Biochemist: The target is transcription and mRNA export factor SUS1 from Mortierellaceae: MYRHQLNSGPERHRTAPSMSSLTNDNLRSNLHRELVESGKRDQLVELLRARLIESGWRDDLKAYTKERIQSRETTMSVDEVIKEVGPHARATVPDKVKTELLALVSTFIEDNM

The starting minibinder is: DEEKAEKLIEKYKKLKDKKVSYPEDGLINVAVTIGATLIVRAIMRGEEEEDEEEEEEELEEALEKFLEAIDKFLDKILEKLKQ

Computed backbone of the complex, before any changes:
């Protein structure tokens, strides 16, 4: 709670939480419950992973990772390798996968609003 | 319902042109990080396949971050709808 002592002034506290903040919290709680109880969160992650594998992304990243490790003269830790290959991994996600995920997330949010 | 979905999608696309974390970007970033982590660990252990138990552990963290991205996205959508 890094801001728990923010502006101890009574009125400079955030506005009374009875308005928009409570409505947003109820929306978030409902979406969270639906996401977990419907299995949608697991479905979205599994789908994304399957699409990445189908596109060849996983195989390409394996080859890239082996090349990066082999090209270094020093031993690298797991964390160092992840840091080095991560930007490439994110940059090579196919646009088709991103577009499909956008549509699915948008539909889920609309269905639960 | 179709009208509401179209309006939500259009507002969502207008928000995408900013450098702000959106739910799909957050989910993609987490899944990529999990995939890369598992691949790197398998390579450094000399294994051909990723470890499924490690995958389950990383997946739980990913879902928490996905929920956080949803919360931030809803804040932006609701703010835009008020205008």
């Amino acid at each position: 709670m890094y801001r728990h002592q923010l502006n101890s002034g009574p009125e400079r506290h955030r506005t009374a939480p009875s308005m928009s903040s409570l409505t947003n919290d109820n929306l978030r709680s409902n979406l969270h419950r639906e996401l977990v109880e419907s299995g949608k969160r697991d479905q979205l992650v599994e789908l994304l992973r399957a699409r990445l594998i189908e596109s060849g992304w996983r195989d390409d990243l394996k080859a890239y990772t082996k090349e990066r490790i082999q090209s270094r003269e020093t031993t690298m830790s797991v964390d160092e390798v992840i840091k080095e290959v991560g930007p490439h991994a994110r940059a090579t996600v196919p646009d088709k996968v991103k577009t499909e995920l956008l549509a699915l997330v948008s539909t889920f949010i609309e269905d639960n609003m | 319902d179709e009208e509401k979905a179209e309006k939500l999608i259009e507002k969502y696309k207008k928000l995408k042109d900013k450098k702000v974390s959106y739910p799909e970007d957050g989910l993609i970033n987490v899944a990529v990080t999990i995939g890369a982590t598992l691949i790197v660990r398998a390579i450094m252990r000399g294994e051909e396949e990723e470890d499924e138990e490690e995958e389950e552990e990383e997946l739980e963290e990913a879902l928490e971050k996905f929920l956080e991205a949803i919360d931030k996205f809803l804040d932006k959508i609701l703010e835009k709808l008020k205008q």

Structural biologist: All structures and binding outcomes here are computed, not measured.

Biochemist: Which way does A5V+L8M+L27G shift the binder's affinity?

Structural biologist: Downward, by prediction, so the start remains the running best. Binder Leu8 rests against target Met113 and Leu27 against target Leu101, while Ala5 has no steady partner. The candidate cannot be placed reliably. Glycine removes a hydrophobic side chain and may loosen helix 2, but no swap is isolated.

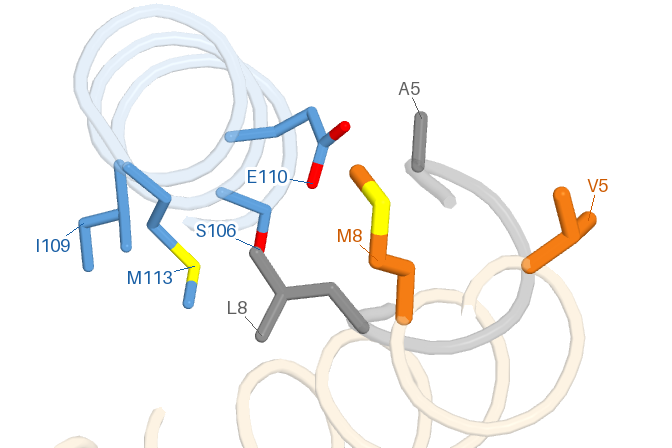
L8M and A5V overlaid on the earlier pose near target Ile109 and Met113, with old side chains gray, new ones orange and target residues blue. Throughout, dashed lines are the polar contacts of just the one model drawn; the description keeps to bonds found in a majority of the models.

Biochemist: Is E24S+I70F a stronger or weaker binder than the running best?

Structural biologist: Stronger, the prediction says, and both swaps stay. Binder Ser24 keeps glutamate's contacts with target Leu101 and Leu102. In helix 3, Ile70 meets target Ile109, whereas Phe70 also reaches Leu31, Leu35 and Phe108. The ring plausibly fills a hydrophobic hollow, though the swaps share the credit.

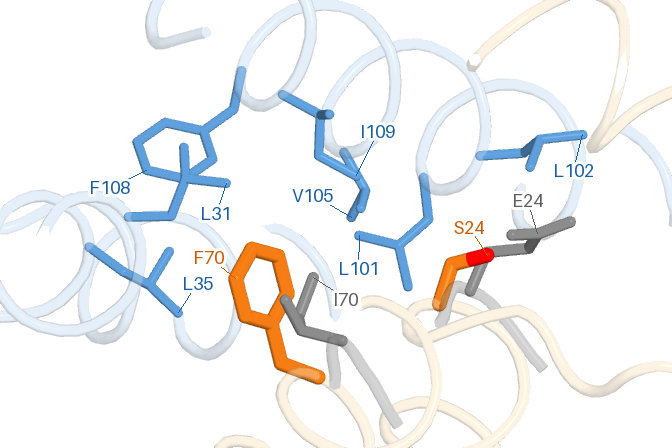
I70F and E24S with target Leu31, Leu35, Leu101, Leu102, Phe108 and Ile109.

Biochemist: Imagine changing only D71M. How does affinity compare?

Structural biologist: It is predicted higher, and the swap is kept. Binder Asp71, in helix 3, lies against target Arg28; methionine retains that contact and adds His32. A longer, flexible, nonpolar chain seems to cover this surface better.

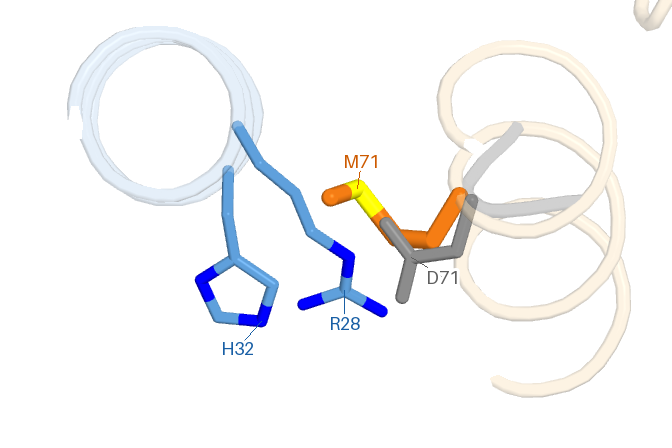
D71M with target Arg28 and His32.

Biochemist: Is D75E likely to gain or lose affinity?

Structural biologist: Likely to lose a lot, so Asp75 stays. Both acids form a salt bridge from helix 3 to target Arg28, but glutamate leans on target Asn24 instead of Arg28. The pose shifts, and binder Tyr22 and Pro23 leave target Val105. Side-chain length apparently matters even with charge preserved.

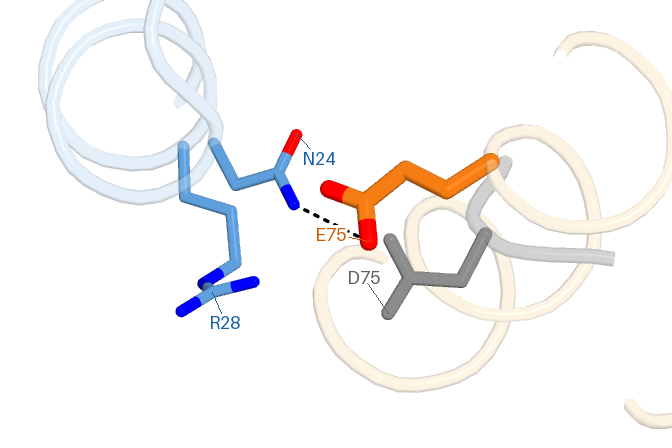
D75E with target Asn24 and Arg28, the old binder overlaid on the new pose.

Biochemist: Suppose I say M44F impairs recognition. True?

Structural biologist: Not true; predicted recognition stays steady, and the swap is not adopted. Binder Met44, in helix 2, touches target Ser77, Val78 and Val81. Phenylalanine adds Ile69 and Met76, but binder Ile43 loses target Lys62, perhaps offsetting the gain.

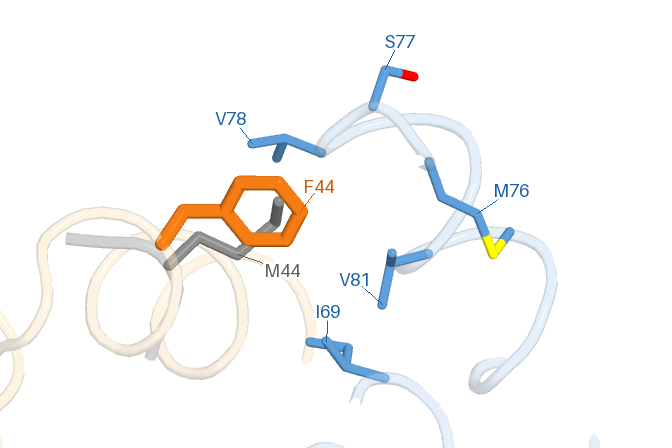
M44F with target Ile69, Met76, Ser77, Val78 and Val81.

Biochemist: Does L63K raise binding?

Structural biologist: In the model it does, and it joins the running best. Like leucine, binder Lys63 in helix 3 lies along target Arg41, Asp42 and Val45, but it adds a salt bridge to Glu46. The site seems to suit a hydrocarbon stem with a polar tip.

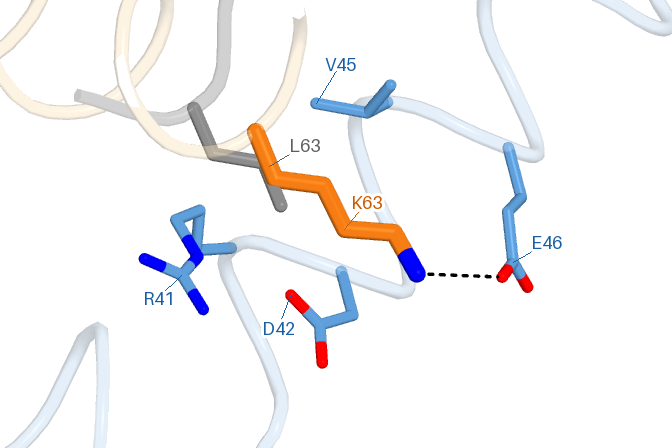
L63K with target Arg41, Asp42, Val45 and Glu46.

Biochemist: In which direction does V40E+R41E+M44L move affinity?

Structural biologist: Sharply downward by prediction, with no trustworthy placement, so it is dropped. In binder helix 2, Val40 nestles against target Val78, Val81 and Ile82, Met44 shares both valines, and Arg41 grazes Val78. Burying glutamate there would be costly, although the other swaps may contribute.

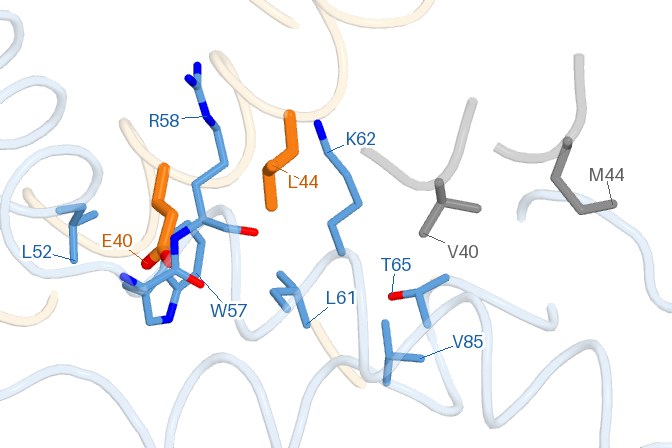
V40E and M44L overlaid on the earlier pose, with target Trp57, Leu61, Lys62, Thr65 and Val85.

Biochemist: Would you call Y12N+K16L+N29D stronger or weaker?

Structural biologist: Neither; it is predicted to bind equivalently, and is set aside. In binder helix 1, Tyr12 covers target Ser106 and Ile109, while asparagine only brushes Ser106. Leu16 settles against target Leu102 and Ala103, where lysine made little contact. In helix 2, Asp29 turns a contact with target Arg90 into a salt bridge. Gains and losses may cancel.

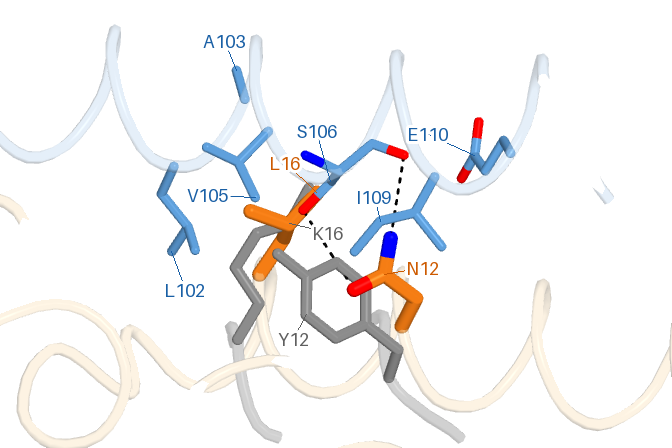
K16L and Y12N with target Leu102, Ala103, Ser106 and Ile109.

Biochemist: How would a version differing only by E50D compare?

Structural biologist: Its computed affinity is lower, so Glu50 stays. This binder loop residue forms a salt bridge with target Lys62. Aspartate has no lasting partner, probably because it is too short.

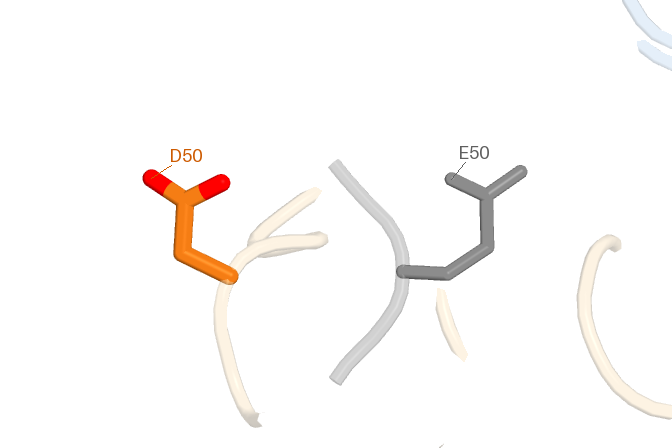
E50D with the old binder overlaid on the new pose and no target residue near enough to draw.

Biochemist: Should L27K+A36G+L59V gain or lose affinity?

Structural biologist: It is expected to lose, and is discarded. Binder position 27 trades target Leu101 for Val105. Gly36, like alanine, only skims target Trp57 and Leu61, and Val59 keeps leucine's contact with target Arg49. Charge on a hydrophobic patch or glycine within a helix could each be responsible.

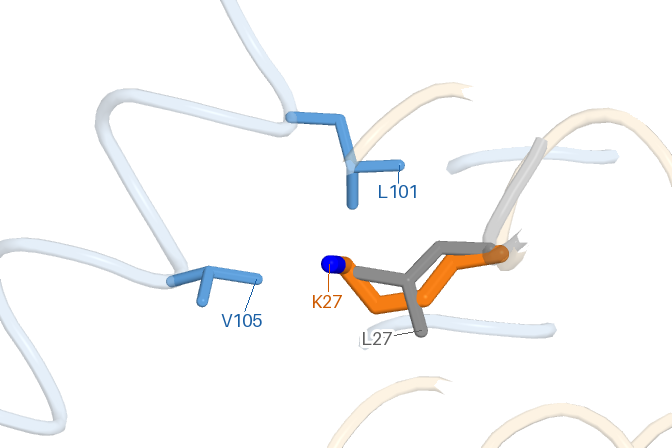
L27K with target Leu101 and Val105.

Biochemist: True or false: A36M+I39V+K63Y impairs recognition?

Structural biologist: False; predicted recognition improves, and all three carry forward. Where binder Ala36 hardly reaches the target, methionine extends to its Leu61, Ile82, Val85 and Gly86. Binder Val39 keeps isoleucine's contacts with target Arg58, Leu61 and Lys62. Tyr63 preserves lysine's packing and exchanges the salt bridge to target Glu46 for a hydrogen bond. Filling space at 36 is an appealing explanation, but it is not tested alone.

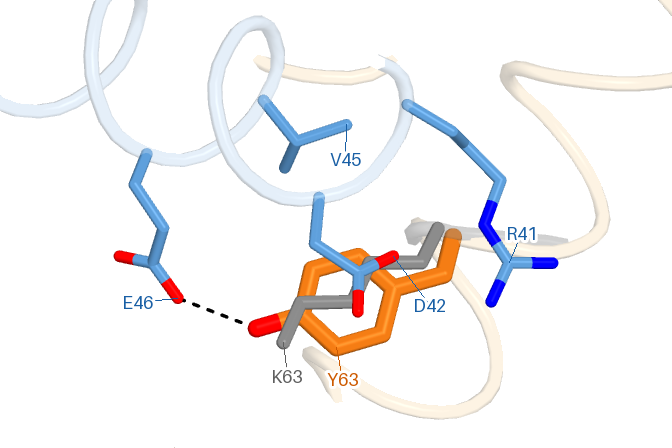
K63Y with target Arg41, Asp42, Val45 and Glu46.

Biochemist: Does Y12L+V40W+L78Y raise binding?

Structural biologist: It doesn't; modelled binding falls steeply, and the running best stands. Binder position 12 loses target Glu110 and Met113 while gaining Ser106, and Trp40 loses target Ile82. In helix 3, Tyr78 still touches target Asn24 but gives up leucine's backbone hydrogen bond to it and contacts with Leu27 and Arg28. The rings may be too bulky.

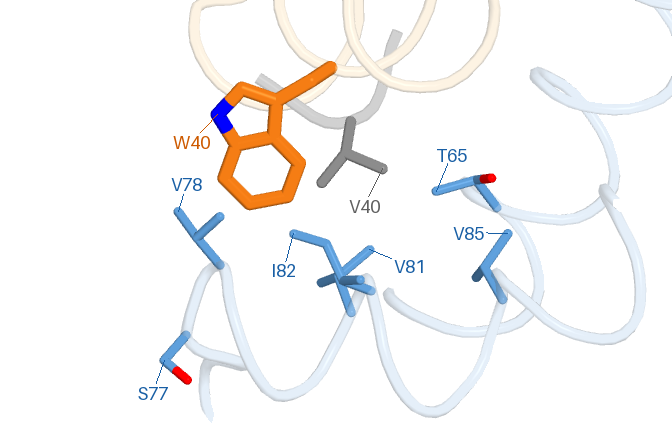
V40W with target Val78, Val81, Ile82 and Val85.

Biochemist: Where does K16Q+A31I+R41Y send affinity?

Structural biologist: Far downward in the prediction, so none is kept. Binder Gln16 loses lysine's salt bridge to target Glu110, and Tyr41 loses arginine's contact with target Val78. The pose shifts, with Ile31 meeting target Val78 where alanine met Leu48. Helix 2 may lack room for a branched side chain there, though the cause is not isolated.

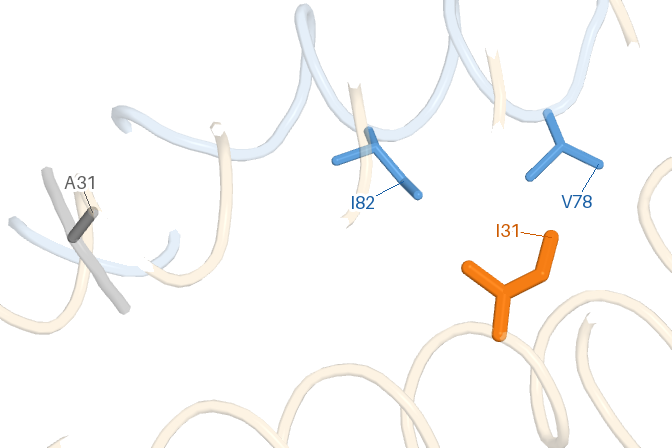
A31I with target Val78 and Ile82, the old binder overlaid on the new pose.

Biochemist: Is L74F stronger or weaker than the running best?

Structural biologist: Neither, by prediction, so Leu74 stays. This helix 3 residue touches target Arg28 and Leu31. Phenylalanine adds target Leu27 and Ile109, but binder Leu78 loses that same Leu27, so contact may merely be redistributed.

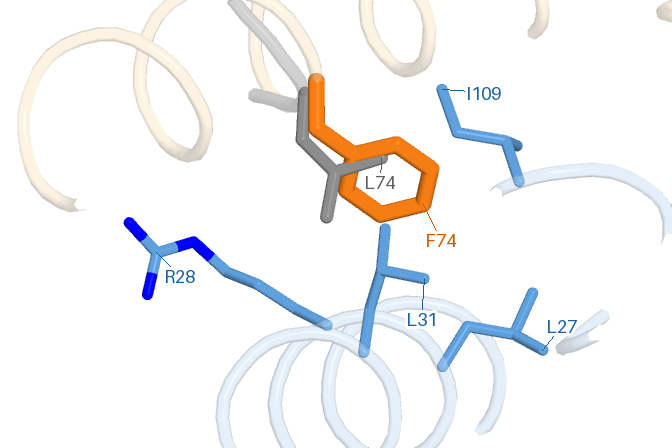
L74F with target Leu27, Arg28, Leu31 and Ile109.

Biochemist: Picture V20L alone. How does it compare?

Structural biologist: Expected affinity is roughly unchanged, and Val20 remains. Neither side chain at this binder loop position holds a contact with the target.

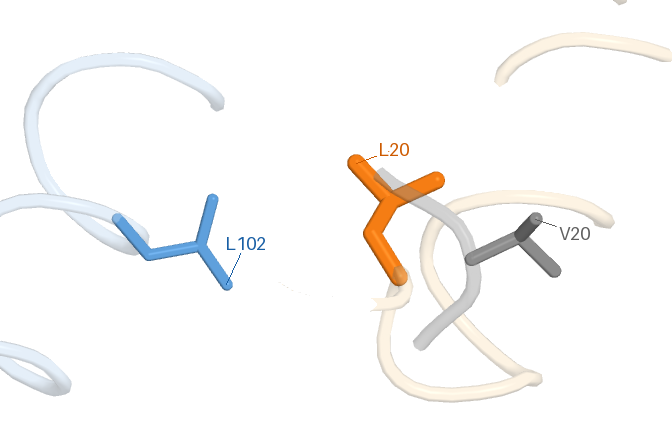
V20L with target Leu102.

Biochemist: Is M71I+D75I likely to gain or lose affinity?

Structural biologist: Likely to lose heavily, so it is rejected. Binder Ile71 retains target Arg28 and His32 and adds Leu31, but Ile75 abandons Arg28 for Asn24. The missing salt bridge may matter, yet glutamate keeps it and also fares badly, suggesting that aspartate's fit counts too. The swap at 71 could also contribute.

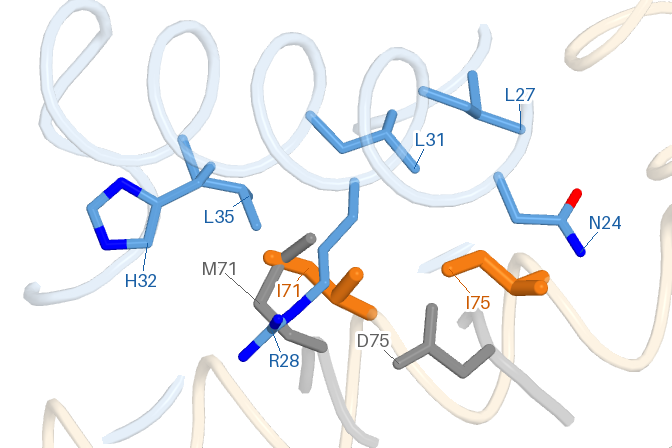
M71I and D75I with target Asn24, Arg28, Leu31 and His32.

Biochemist: Which design is best overall?

Structural biologist: The one carrying E24S+A36M+I39V+L63Y+I70F+D71M relative to the start. It is predicted to bind far better, with a confidently modelled interface: DEEKAEKLIEKYKKLKDKKVSYPSDGLINVAVTIGMTLVVRAIMRGEEEEDEEEEEEELEEAYEKFLEAFMKFLDKILEKLKQ

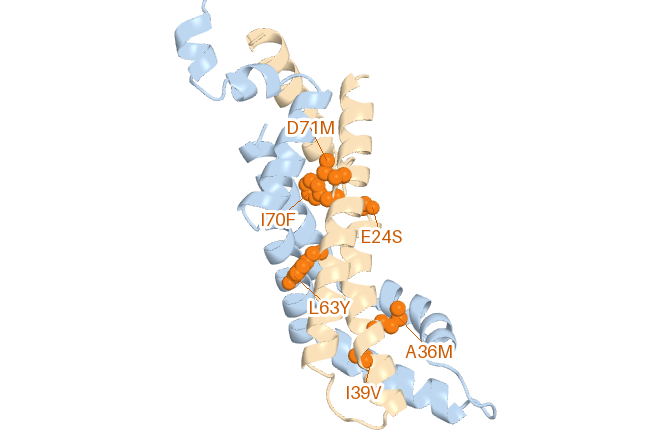
The final complex, target pale blue and binder pale orange, with side chains that differ from the start as orange spheres.

Biochemist: What does this target want from a binder?

Structural biologist: The predictions favor hydrophobic packing from binder helices 2 and 3. That means Phe70 against target Leu35, Phe108 and Ile109, Met71 over target Arg28 and His32, Met36 beside target Leu61 and Val85, compact Val40 against target Val78, Val81 and Ile82, and Leu27 on target Leu101. The evidence at 27, 36, 40 and 70 comes from combined swaps.

They also favor polar groups of the appropriate length: binder Asp75 for target Arg28, Glu50 for target Arg58 and Lys62, and tyrosine or lysine at 63 for target Glu46.

They disfavor lengthening Asp75 or shortening Glu50 and, less certainly, glycine in helix 2, charge at 27 or 40, and extra bulk at 31, 40 or 78. Larger side chains at 20, 44 or 74 bring no predicted gain.